The target is human leukocyte cell-derived chemotaxin-2.

Target sequence: GPWANICAGKSSNEIRTCDRHGCGQYSAQRSQRPHQGVDILCSAGSTVYAPFTGMIVGQEKPYQNKNAINNGVRISGRGFCVKMFYIKPIKYKGPIKKGEKLGTLLPLQKVYPGIQSHVHIENCDSSDPTAYL

Starting binder sequence: GLQELAQAFQNADDEPQFDAAMQRYADMEEEAMRRRRQGEAGEDDEEEDELLEQLMEQAMQMYYRFKAARQ

All structures and binding changes described here are computed predictions, not laboratory observations.

Due to D19G+M56L+R70K in the first round, the predicted interaction is essentially undisturbed. Glycine gives up binder D19's salt bridge to target K93, and L56 touches only target G54, where the longer methionine also reaches T53, G77 and R78. Binder position 70 has no steady contact with either side chain. The lost contacts appear dispensable, and the starting design remains the template, the best design so far, on which the next swaps are made.

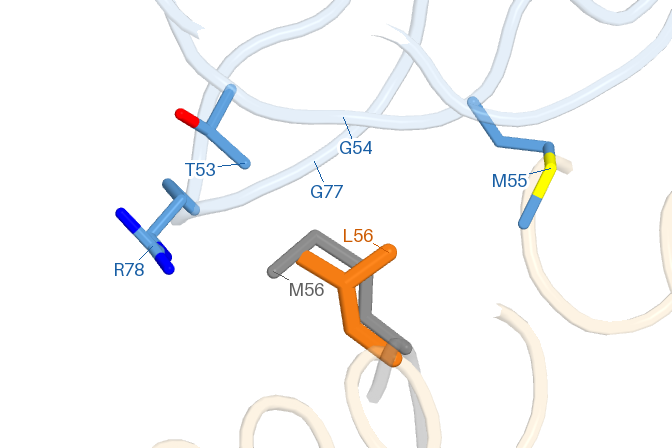
Binder swap M56L beside target T53, G54, G77 and R78, with the old side chain gray, the new one orange and target residues blue. Dashes in these pictures mark polar contacts in a single prediction; only those that persist from model to model count as bonds in the text.

In the Y25T+A26Y+Y63F+Y64V variant, the modelled bond with the target is about as strong as in the template. Binder Y26 and F63 each add contact with target M55, while the small V64 no longer reaches target P95 and T25 has no steady partner. Gains and losses in nonpolar packing may cancel, and the swaps are dropped.

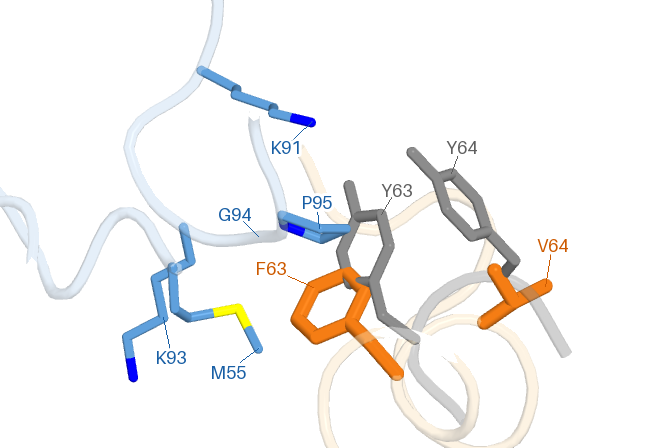
Binder swaps Y63F+Y64V near target M55, G94 and P95.

The E29Q+E53D+M60I variant shows roughly unchanged predicted binding. In the template, binder E29 hydrogen-bonds to the backbone of target R78 and G79, E53 pairs with target R78, and M60 covers target G54, M55 and P95. The variant cannot be placed reliably, so the fate of these contacts is unknown. The template stays.

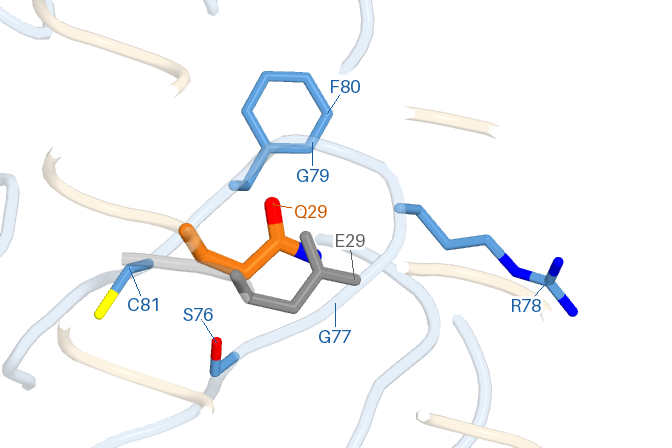
Binder swap E29Q beside target residues S76 through C81.

With E29Q+E46R+M60I+F66L in place, the target is predicted to be engaged about as well as by the template, which is retained. Neutral binder Q29 only grazes the target loop to which glutamate hydrogen-bonds, and I60 keeps just target P95. Binder positions 46 and 66 lie outside the interface. New salt bridges, from binder E15 to target K93 and binder D27 to target R74, may compensate.

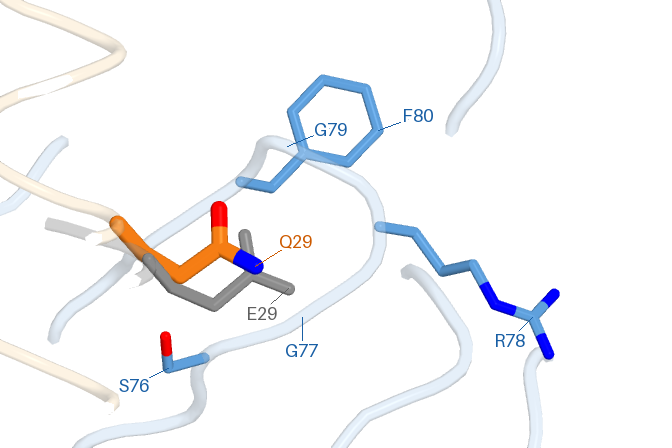
Binder swap E29Q beside target residues S76 through F80.

One would expect the P16D+M56L+M60I variant to bind the target slightly more tightly than the template. Binder L56 rests on target G54 and R78, and I60 on target P95, both covering less than methionine does, while D16 has no steady contact. Branched side chains may lose less freedom on binding, but the contacts do not explain the small gain. This variant becomes the template.

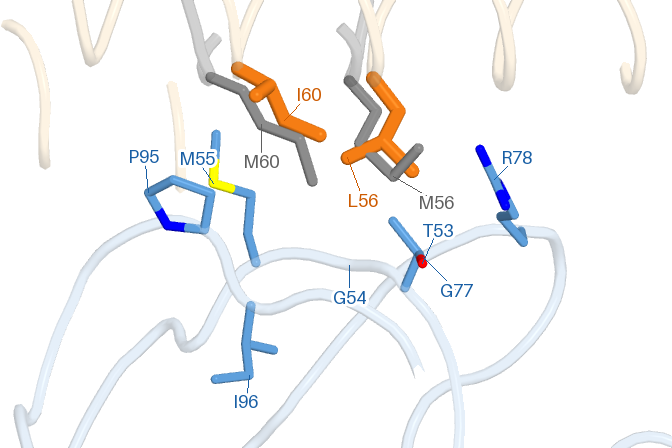
Binder swaps M56L+M60I near target G54, M55, R78 and P95.

Note on F18L+D19G+D44E+E53D: predicted binding stays about level, so the template stands. The shorter binder D53 still forms a salt bridge with target R78, and binder positions 18 and 44 remain out of contact. G19 loses the bridge to target K93, but binder Q23 gains a hydrogen bond to that lysine, which may offset the loss.

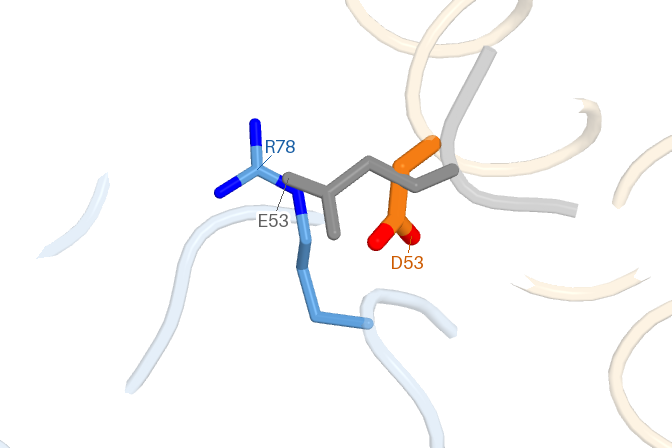
Binder swap E53D beside target R78.

Due to D19N+Y25H+E29M, the predicted interaction is severely undermined. This round removes the binder charge that pairs with target K93, shrinks the ring lying on target S76, and takes away the carboxylate that binds the backbone of target R78 and G79. No dependable arrangement emerges, so the round alone cannot show which swap matters. None is kept.

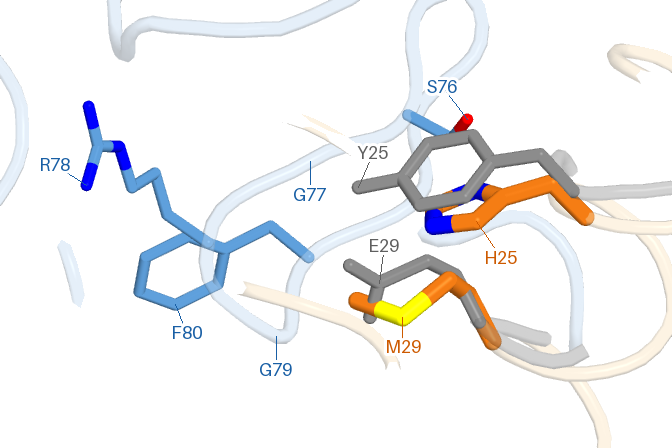
Binder swaps Y25H+E29M near target residues S76 through F80.

In the M22W+A26I+E30W+A59F variant, the computed bond with the target is far weaker than in the template. Every swap adds bulk: binder positions 22, 26 and 59 face the patch around target M55 and V57, and tryptophan cannot replace binder E30's salt bridge to target R74. Crowding and lost charge pairing are plausible causes, although the variant's placement is too uncertain to tell. It is discarded.

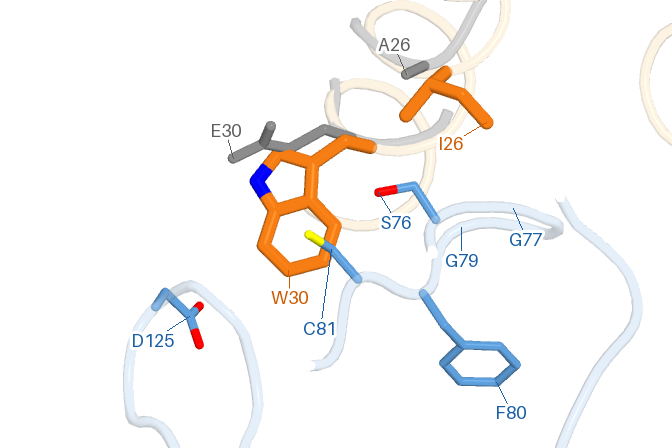
Binder swaps A26I+E30W near target S76, F80, C81 and D125, with the old binder laid onto the new pose.

The D19N+E29M+D44E+A59G variant shows improved predicted binding and becomes the template. Binder M29 trades backbone hydrogen bonds for packing against target S76 and G79, and N19 touches target K93 without a salt bridge. Binder E44 and G59 make no steady contact. The binder shifts, and its Y25 now hydrogen-bonds to the backbone of target R78, its Q23 bonds to target K93, and its M22 reaches target P95.

D19N+E29M thus appears in both a large loss and a gain. Tyrosine may take over backbone bonding from glutamate in a way the shorter histidine cannot, but the two variants also differ by D44E+A59G, so this remains an inference.

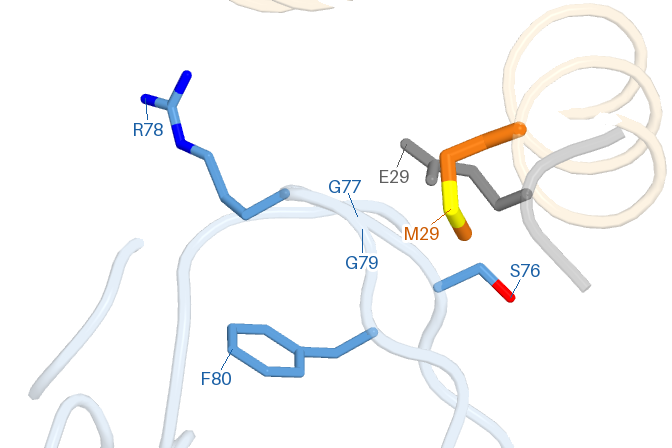
Binder swap E29M beside target residues S76 through F80.

With D13E+Q54E+M62Q+R70K in place, the modelled target is engaged about as well as by the template. None of these binder positions touches the target steadily before or after, which fits the flat result. Elsewhere, binder R37 loses its salt bridge to target D125 while binder R36 gains a hydrogen bond to the backbone of target G79. The swaps are not carried forward.

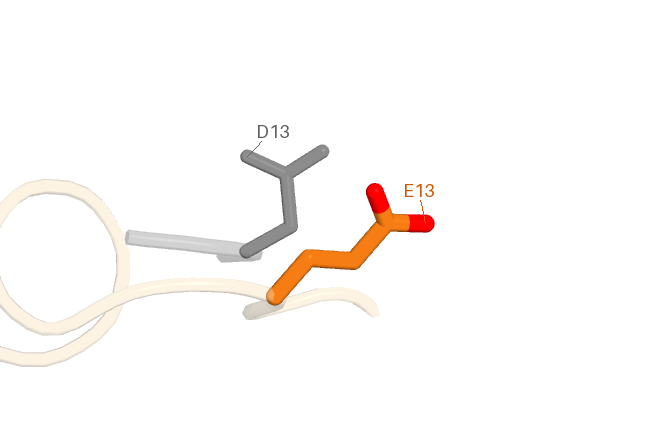
Binder swap D13E, with no target residue near enough to draw.

One would expect the M29N+M33S+E57W+Y64Q variant to bind about as tightly as the template. Binder N29 hydrogen-bonds to target S76 and the backbone of R78, G79 and F80. Binder S33 also bonds to target G79 but gives up methionine's packing on F80 and C81. Binder W57 exchanges a salt bridge with target R78 for contact with T53 and K97, and Q64 loses tyrosine's hold on target K97 and E100. The new polar network seems only to balance the losses, and the template stays.

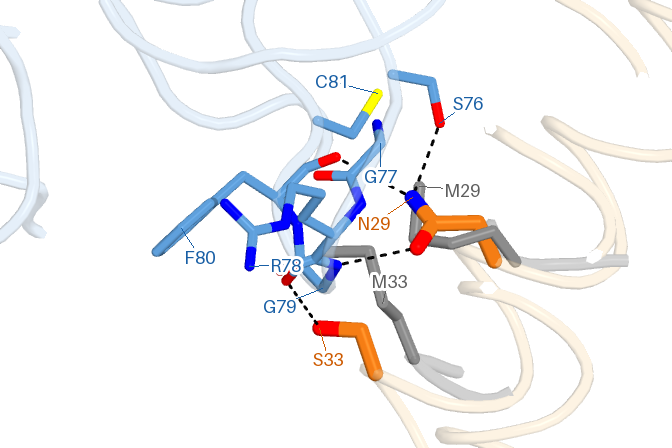
Binder swaps M29N+M33S along target residues S76 through C81.

Note on Y25L+E31K+M33A+I60A: predicted binding goes down sharply, and the swaps are dropped. Leucine cannot make binder Y25's hydrogen bond to target R78, and alanine is probably too small to cover target G79, F80 and C81 as binder M33 does. Binder E31 and I60 have little or no contact in the template, so suspicion falls on the other two swaps, though there is no trustworthy structure to support this.

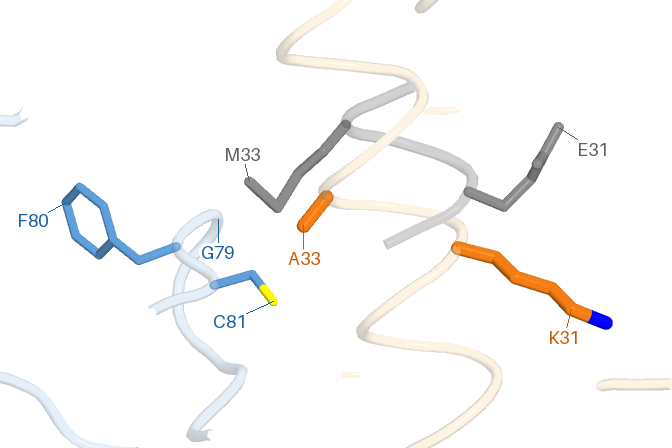
Binder swaps E31K+M33A with target G79, F80 and C81.

Due to F18M+N19E+Q23W, the computed interaction is greatly weakened. In the template, which is retained, binder F18 lies against target P95, while N19 touches target K93 and Q23 hydrogen-bonds to it. A bulky tryptophan may disrupt this polar contact, but the binding geometry is unresolved and no swap is isolated.

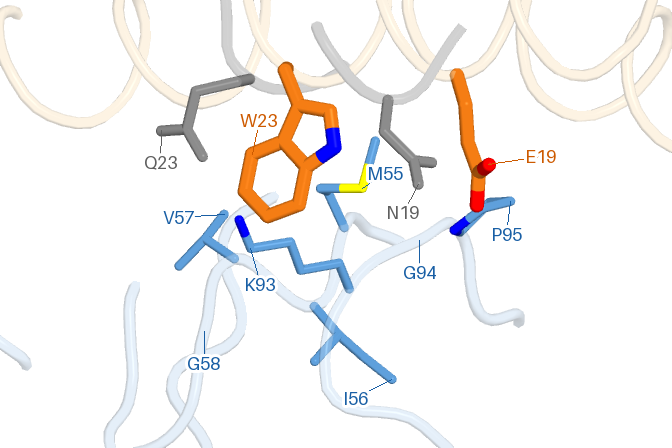
Binder swaps N19E+Q23W near target M55, V57, K93 and P95.

In the F18L+L51R+E53D+R70K variant, the predicted bond with the target is stronger than in the template, and all four swaps are kept. The direct contacts do not explain this: binder L18 loses target P95, D53 gives up the salt bridge and merely brushes target R78, and R51 and K70 have no steady partner. A new hydrogen bond from binder Y63 to target K91 may contribute.

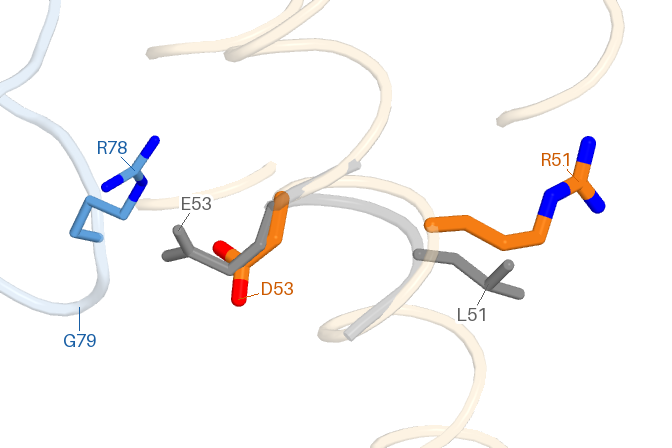
Binder swaps L51R+E53D with target R78 and G79.

The E46R+E50A+Q58M+I60M variant shows reduced predicted binding and is set aside. Binder M60 adds target I96 to isoleucine's contacts with T53, P95 and K97, and the other swaps lie outside the interface. However, binder Q23 loses its hydrogen bond to target K93, E57 its salt bridge to target R78, and Y64 its packing on target K97. These indirect losses may outweigh the added contact.

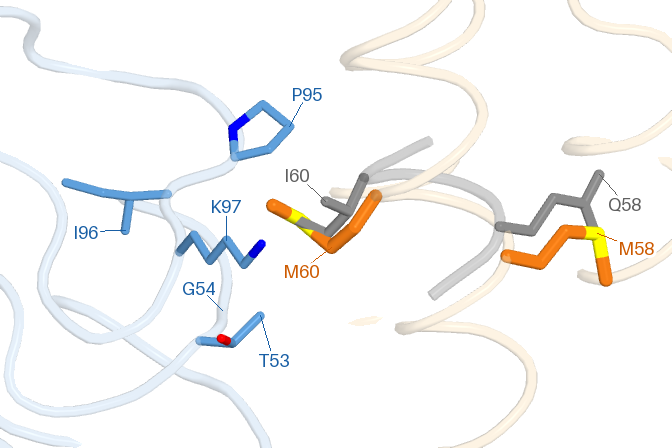
Binder swaps Q58M+I60M near target T53, P95, I96 and K97.

The best design overall comes from the F18L+L51R+E53D+R70K round and also carries P16D+M56L+M60I and D19N+E29M+D44E+A59G. It is predicted to bind far better than the starting design, with moderate confidence in the modelled interface.

Final binder sequence: GLQELAQAFQNADDEDQLNAAMQRYADMMEEAMRRRRQGEAGEEDEEEDERLDQLLEQGIQMYYRFKAAKQ

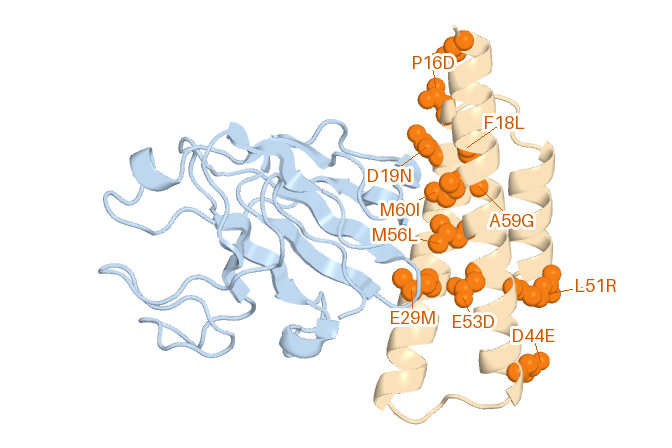
The whole final complex, with the target pale blue, the binder pale orange and side chains that differ from the start as orange spheres.

The predictions favor a binder whose second and third helices lay nonpolar side chains over two target patches. On the first, binder M22 and a small A26 meet target M55, while L56, I60 and Y63 between them cover target T53, G54 and P95. On the second, flexible binder M29 and M33 follow the target stretch from S76 to C81, with Y25 hydrogen-bonding to its backbone. Polar residues able to bond to that backbone also appear tolerated at binder positions 29 and 33.

Around these patches, the favored design supplies matching polar partners: binder Q23 for target K93, acidic E30 and E57 for target R74 and R78, basic R37 for target D125, and tyrosines Y63 and Y64 for target K91 and E100. Salt bridges from binder positions 19 and 53 appear dispensable. Because swaps always come in groups, the cautions are tentative, but the predictions argue against adding bulk at binder positions 22, 26, 30 and 59 together, placing tryptophan at 23, replacing Y25 when position 29 is methionine, or cutting M33 back to alanine.